# Substitutions in a minibinder against an ATP-cone domain-containing protein

Target sequence: MTHVVKRARHKEEYDNRKVYASIYAACIAVSIHHREAELIANKVTEEINAWVSDKDELTSLGIFHVATEALERYNPDAAFIYKTHRDVS

Starting binder sequence: SINVFRELAEFFLDGIEQATDAEEYKKLLEKLRSLADEEMRNYGDKMSDRQKKALRKMASKFEEIIEERIREAEEQQ

This is the structural model for those sequences.
């Protein structure tokens, strides 16, 4: 299972459901109809899964950039929301 | 750190996948409202007005979807 290394070298397992949920949330936040949001989240997640398929370790920042670029191609407003709602601490 | 939008969306998506009847959808609706309120209480001070509005809008959309599932399930019962 591919591990995700967050900013401070903390490792997490890559979880495509978390990526899917984040993209889905961004789409809903810009009022994309929920069935279209499902399609976009599937497509973006598929692209990320393909990108990560041969890697032992990833950073959450790397996944974030790939996801952002993919989402931008489908809906720039959703990509903007995705970028601004990543974490609250 | 926490991604409040992802957490709410994950909860919603898991709940929609798991629920099979009107009663389960009604429970999901109550739990979703509770989670959205909890996130606003715990993290609202760290969110912009725009982010808070977006979170409430997202929660409202999820509630609408669940309410539709409740109506559909009750029509089958």
């Amino acid at each position: 299972m591919t591990h995700v290394v967050k900013r401070a070298r903390h490792k997490e397992e890559y979880d495509n459901r978390k990526v899917y949920a984040s993209i889905y949330a961004a789409c809903i936040a810009v009022s994309i109809h929920h069935r279209e949001a499902e399609l976009i989240a599937n497509k973006v997640t598929e692209e990320i899964n393909a990108w990560v398929s041969d890697k032992d370790e990833l950073t959450s920042l790397g996944i974030f950039h790939v996801a952002t670029e993919a989402l931008e191609r489908y809906n720039p407003d959703a990509a903007f929301i995705y970028k601004t709602h990543r974490d609250v601490s | 750190s926490i991604n409040v939008f992802r957490e709410l969306a994950e909860f919603f998506l898991d709940g929609i996948e798991q629920a099979t009847d009107a009663e389960e959808y009604k429970k999901l609706l109550e739990k979703l409202r509770s989670l959205a309120d909890e996130e606003m209480r715990n993290y609202g001070d760290k969110m912009s007005d725009r982010q808070k509005k977006a979170l409430r809008k997202m929660a409202s959309k999820f509630e609408e979807i669940i309410e539709e599932r409740i109506r559909e399930a009750e029509e089958q019962q």

All structures and outcomes described here were computed, and none was measured in an experiment.

## Helix 1 near target K18

Step 1 was N3S+E10P. Binder N3, in the N-terminal loop, had hydrogen-bonded to the backbone of target H85, while E10 formed a salt bridge with target K18 and packed against A21. The variant ranked far worse, and no reliable bound structure emerged. Proline lacks the amide hydrogen a helix needs, making E10P a plausible cause, although N3S may have contributed.

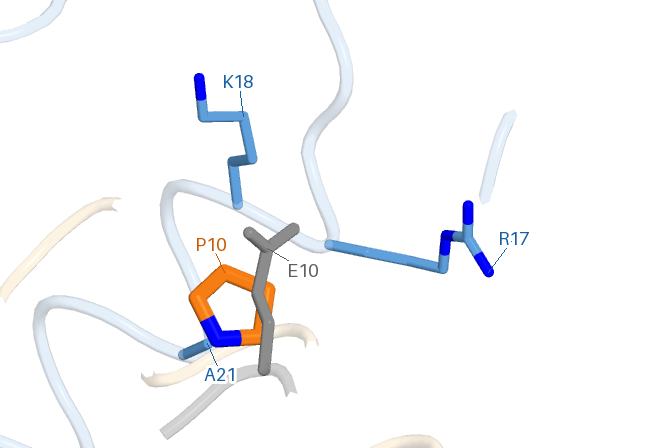
E10P near target R17, K18 and A21, with the old side chain in gray, the new one in orange and target residues in blue. Dashes in these pictures mark polar contacts in a single prediction; the description keeps to bonds found in a majority of the models.

Step 2, R6H+Y43L, replaced an arginine lying against target K18 and S22 and a helix 2 tyrosine touching target V88. Predicted affinity fell. H6 stayed against K18 and hydrogen-bonded to S22, but L43 made no lasting target contact and binder E10 left A21. The new hydrogen bond apparently did not make up for the lost packing.

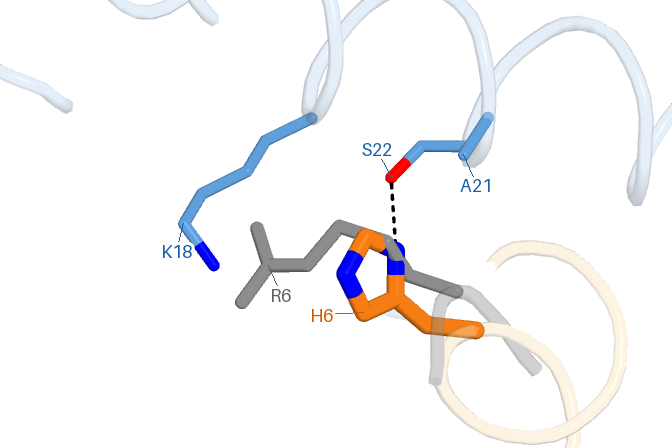
R6H beside target K18, A21 and S22.

## Helix 3 and its neighbors

Step 3 combined E24Q+M58A+F62Y. Binder E24, in helix 2, had no persistent target contact. In helix 3, M58 rested on target A25 and I28, and F62 on target Y24 and I28. The combination was predicted to improve binding and became the parent sequence. Q24 remained off the interface, A58 only grazed I28, Y62 kept both of the ring's partners, and binder R6 gained contact with A21. Less bulk at 58 may have let the helices settle together, but the three effects could not be separated.

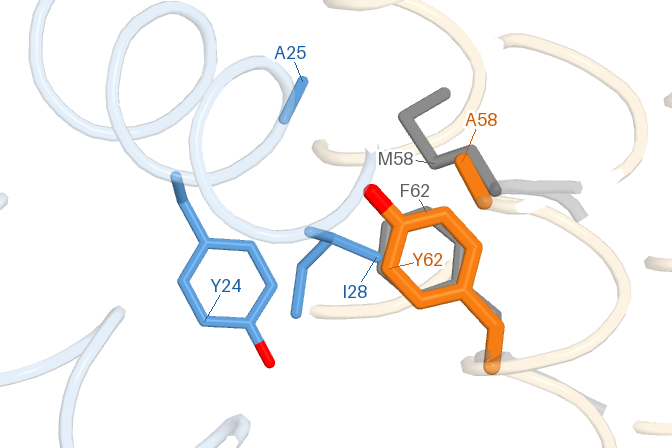
F62Y and M58A with target Y24, A25 and I28.

Step 4 introduced R6A+Q51R+Y62F. Binder R6 had touched target K18, A21 and S22, its positive charge close to that of K18. Q51 lay against target H85, and Y62 against Y24 and I28. This was a poorer predicted binder than the parent. R51 and F62 kept those partners, whereas A6 reached only S22. Binder F5 picked up A25, E10 shifted from A21 to R17, and S1 lost S89. Alanine removed the like-charge pairing but perhaps left too much space unfilled.

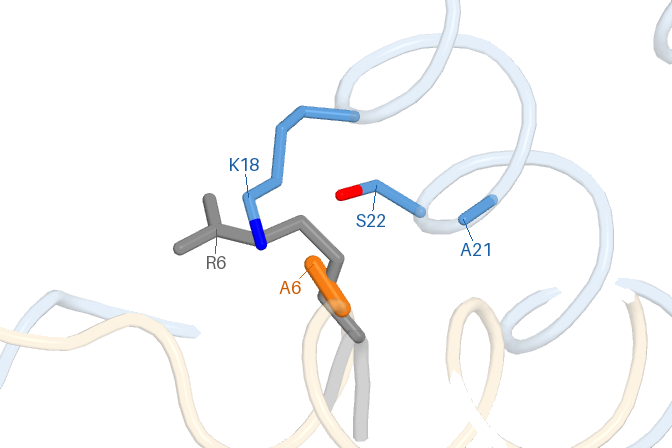
R6A alongside target K18, A21 and S22.

In step 5, E10D+Q51K changed the binder's salt-bridge partner for target K18, which also touched A21, and the glutamine resting on target H85. The pair was predicted to be roughly neutral, and the parent was retained. The shorter D10 lost the bridge and just brushed A21, while K51 lightly touched H85 and R86. Binder S1 and N3 gained hydrogen bonds to D87 and the H85 backbone, and R6 no longer sat close to the K18 charge. Either the bridge mattered little or these changes offset its loss.

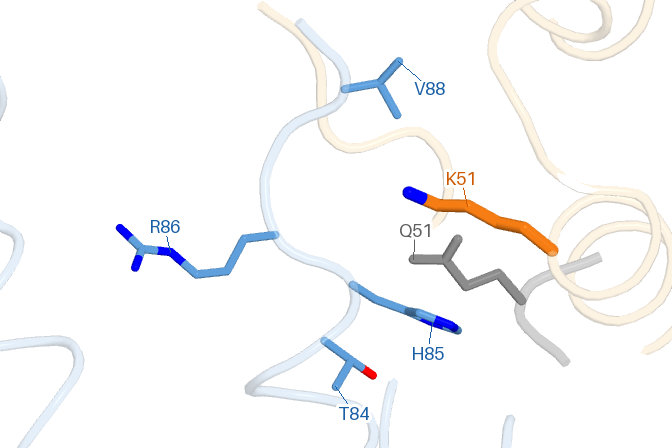
Q51K near target T84, H85, R86 and V88.

Step 6 was K46P+A58K. Binder K46, in helix 2, had packed against target S89 and hydrogen-bonded to its backbone, and A58 had marginal contact with I28. The design ranked worse. P46 had no stable contact, and K58 merely skimmed A29. Binder K61 and E68 gained hydrogen bonds to S31 and H34, but R69 approached the like charge of target R35, and S1 and Q51 lost packing. The binder seemed to have shifted, possibly because proline distorted helix 2 or lysine fitted poorly at 58.

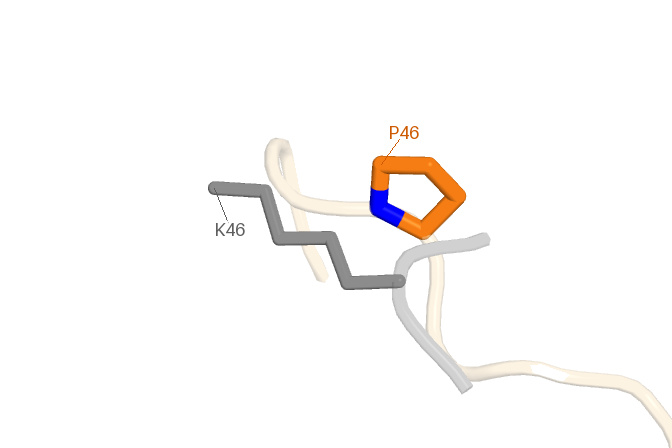
K46P, with the old binder laid onto the new pose and no target residue close enough to be drawn.

## The target helix from R17 to A29

Step 7, R6L+K61N, replaced the binder arginine that lay on target A21 and S22 and beside the like-charged K18, together with a helix 3 lysine resting on target I28. Predicted affinity rose sharply, and both substitutions entered the parent sequence. L6 packed on A21 and S22. N61 kept the I28 contact and added hydrogen bonds to the I28 backbone and to S31. Binder F5 and A58 both gained A29, while E10 lost A21. Leucine probably supplied nonpolar bulk without repulsion, and asparagine a short polar anchor, though neither was tested alone.

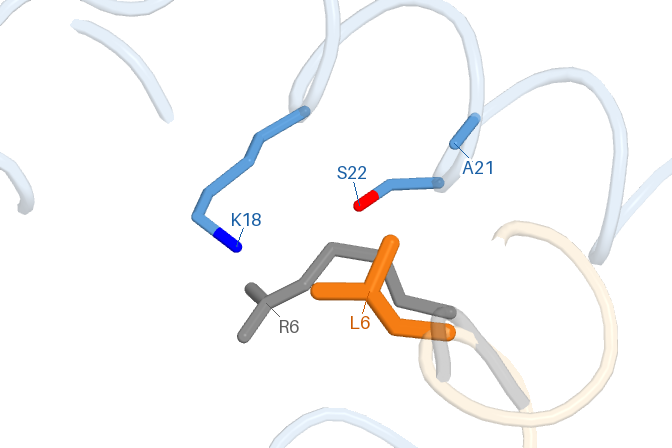
R6L with target K18, A21 and S22.

Step 8 applied K46R+Y62A to this parent, in which binder K46 touched target V88 and Y62 covered target Y24 and I28. The pair was predicted to be strongly deleterious, and the complex could not be modelled with confidence. Since K46R preserved the charge, removal of the aromatic ring from a hydrophobic patch seemed the likelier cause.

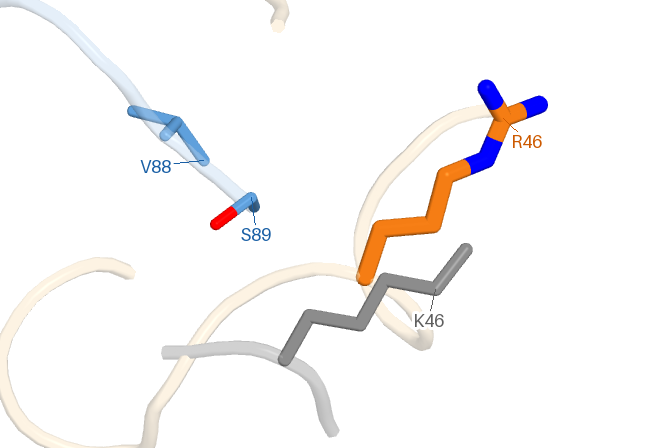
K46R near target V88 and S89.

In step 9, L6F+A58G altered the binder leucine on target A21 and S22 and the alanine on target A29. The result ranked below the parent. F6 lay against K18 and A21, and G58 made only faint contact with I28 and A29. Binder E10 lost its K18 salt bridge, and I2 stopped packing on V88. The ring may have crowded its neighbors, while glycine offered no side chain and tends to destabilize helices.

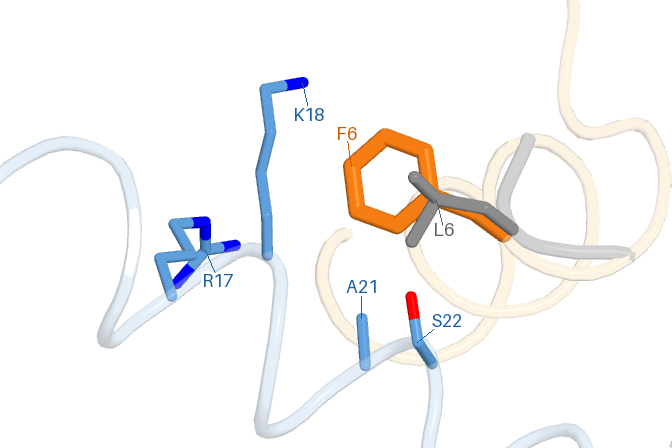
L6F among target R17, K18, A21 and S22.

Step 10 was E10L+K57F. Binder E10 had been paired with target K18, and K57 had only glancing contact with target A29 and S31. The substitutions were predicted to impair binding. L10 traded the salt bridge for packing on A21, and F57 hardly reached I28, A29 and S31. A largely unburied phenylalanine could have been costly, but this step alone could not distinguish that from loss of the bridge.

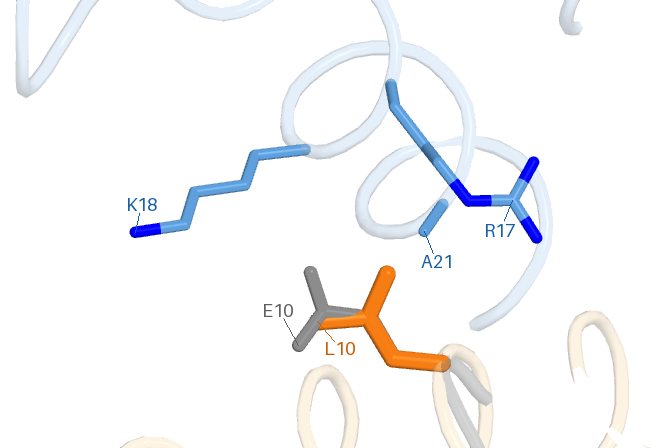
E10L beside target R17, K18 and A21.

## The binder's N-terminal end

Step 11, N3L+L6Q, changed a loop asparagine lying against target R86 and the leucine on target A21 and S22. Predicted affinity dropped. L3 found no regular partner, and binder I2 lost its backbone hydrogen bond with V88. Q6 touched K18 and hydrogen-bonded to S22, while binder A9 and E10 gained contact with A21. As with histidine earlier, a bond to S22 brought no net gain, suggesting that position 6 was better served by nonpolar packing, although the loosened loop could also have been responsible.

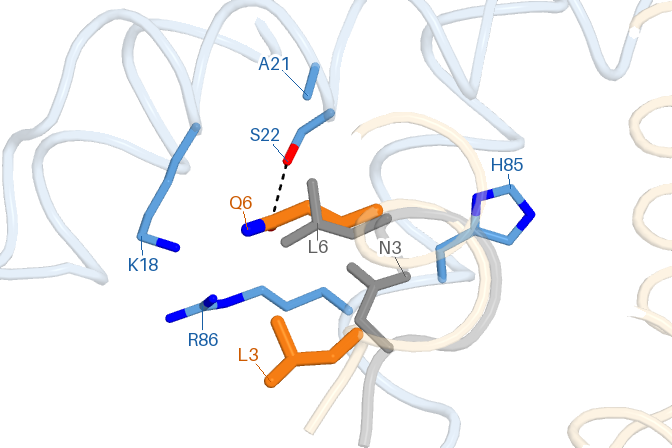
L6Q and N3L with target K18, A21, S22, H85 and R86.

Step 12 combined S1N+F5L+A58R. Binder S1 had touched target D87, F5 had spanned target A29 and H85, and A58 had sat against A29. This was a much poorer predicted binder, with no dependable docked arrangement. Arginine may have been too long and charged for the space at 58, consistent with the lysine variant, and leucine may have been an inadequate replacement for the ring at 5.

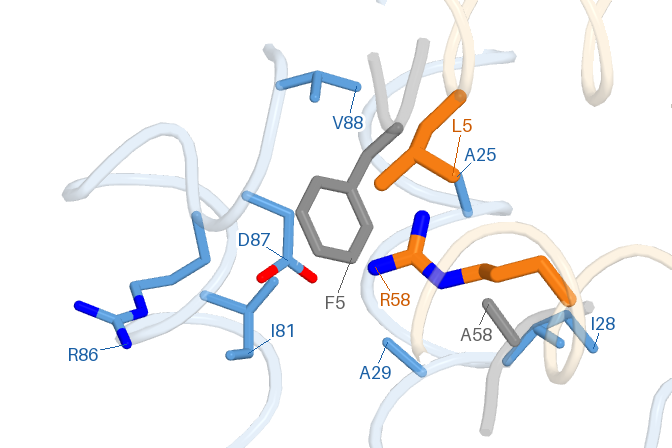
A58R and F5L near target A25, I28, A29, I81 and R86 to V88.

## The target's A21 and F80–H85 surfaces

Step 13, E10L+R50L, replaced the binder glutamate bridged to target K18 and a helix 3 arginine lying on target F80. The variant ranked better and was carried forward as the parent sequence. L10 packed against R17 and A21, and L50 against both F80 and I81. Binder L6 gained K18 and A9 gained A21, while I2 lost its packing on V88. E10L had ranked worse with K57F on the same parent, so its partner substitution mattered. Leucine at 50 plausibly suited the hydrophobic F80–I81 pair, but the contribution of L10 itself remained uncertain.

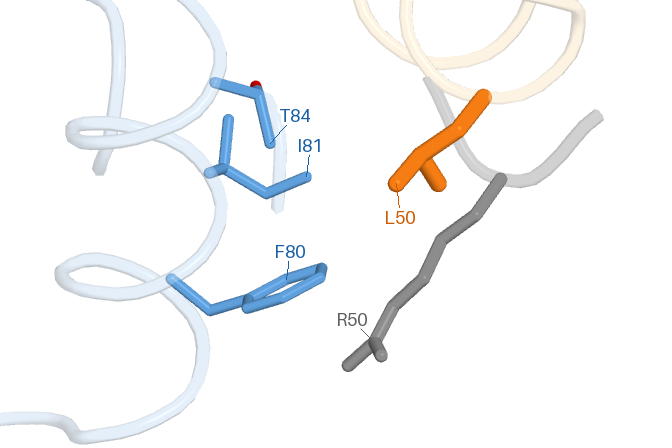
R50L next to target F80, I81 and T84.

In step 14, F5A+F12W changed two helix 1 phenylalanines, which had rested on target H85 and Y24, respectively. Predicted affinity fell steeply. Yet A5 still touched H85, W12 still touched Y24, and binder S1 gained S89, so the contacts did not explain the decline. A cavity left by alanine or crowding by tryptophan was possible.

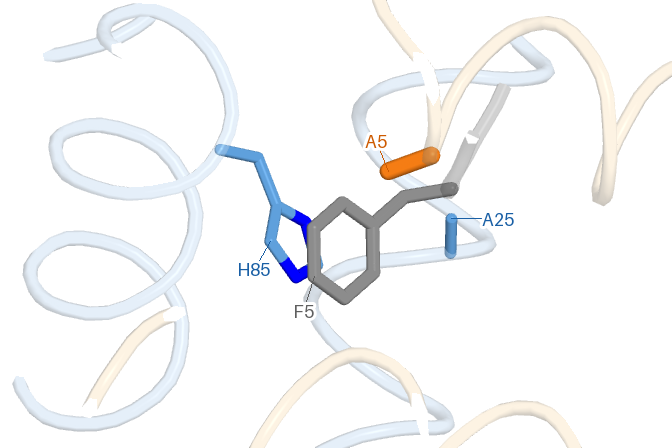
F5A with target A25 and H85.

Step 15 introduced L10Y+K57S+Y62H. Binder L10 had packed on target R17 and A21, K57 had brushed A29 and S31, and Y62 had covered Y24 and I28. The set was predicted to impair binding severely, and the binder's placement became uncertain. The smaller, more polar histidine may have covered the Y24–I28 patch poorly, in keeping with the alanine variant, though a bulky Y10 could also have interfered.

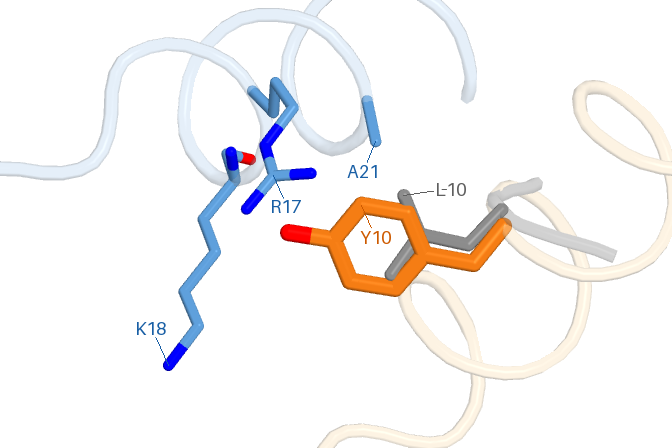
L10Y near target R17, K18 and A21.

Step 16 was L6F+L50Q. The two binder leucines had lain against target K18 and A21, and against F80 and I81, respectively. The design ranked far below the parent. F6 kept its partners, but binder A9 and L10 both lost A21. Q50 left I81 and only skirted F80 and H85. The ring may have propped helix 1 away from the target, while polar glutamine probably matched the hydrophobic patch poorly.

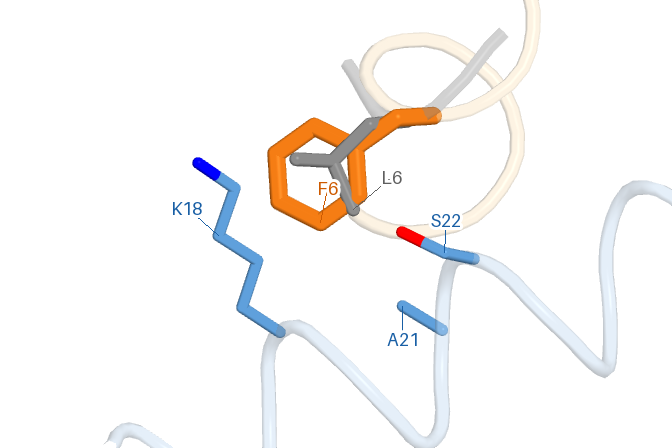
L6F beside target K18, A21 and S22.

## Helix 1 near target R17 and Y20

Step 17 combined L13F+D14Y+E17K. Binder L13 had packed against target Y20, A21 and Y24, and binder D14 and E17 had each formed a salt bridge with target R17. The combination was predicted to be highly deleterious. F13 kept all three partners and binder S1 gained S89, but neither Y14 nor K17 held a target contact. Losing both bridges, with one acid turned into a positive charge, was the most likely explanation.

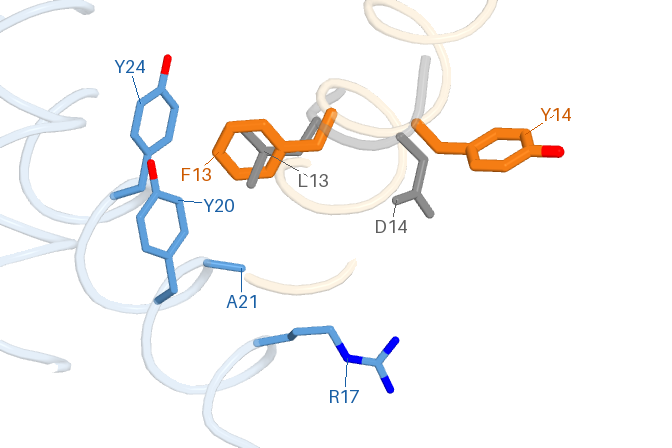
L13F and D14Y with target R17, Y20, A21 and Y24.

## What the predictions favor on this target

The best design overall came from step 13 and carried R6L+E10L+E24Q+R50L+M58A+K61N+F62Y. It ranked far better than the starting binder, and its interface was modelled with confidence.

Final binder sequence: SINVFLELALFFLDGIEQATDAEQYKKLLEKLRSLADEEMRNYGDKMSDLQKKALRKAASNYEEIIEERIREAEEQQ

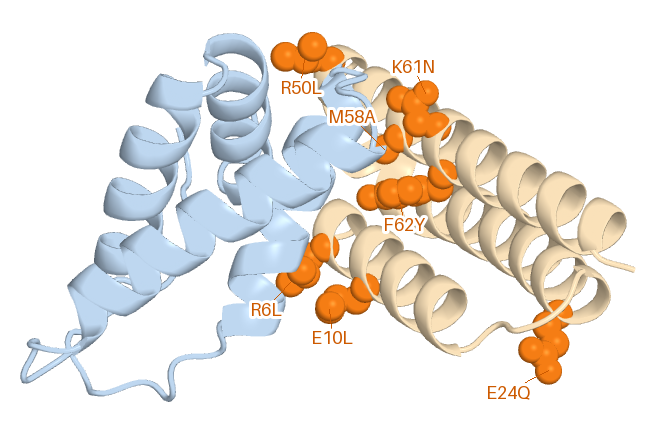
The final complex, with the target in pale blue, the binder in pale orange and side chains that differ from the start as orange spheres.

Because substitutions were always made in groups, the preferences at single positions are inferences. On binder helix 1, the predictions favored a nonpolar face over target A21, built from L6, A9, L10 and L13. It was flanked by F5 on target H85 and F12 on target Y24, with the acidic D14 and E17 pairing with target R17. A salt bridge to target K18 appeared dispensable.

On helix 3, they favored leucine at 50 against target F80 and I81, alanine at 58 against A29, asparagine at 61 bonding to S31 and the I28 backbone, and a large aromatic ring at 62 over Y24 and I28. Binder Q51, A54 and I65 completed this face at target T84, I81 and H34.

The features to avoid, each found in poorer predicted binders, were proline within the helices, glycine or long basic residues at 58, smaller side chains at 5 or 62, glutamine at 50, and loss of the acids facing target R17. At position 6, the predictions favored a medium-sized aliphatic side chain over a tiny, polar, positive or aromatic one.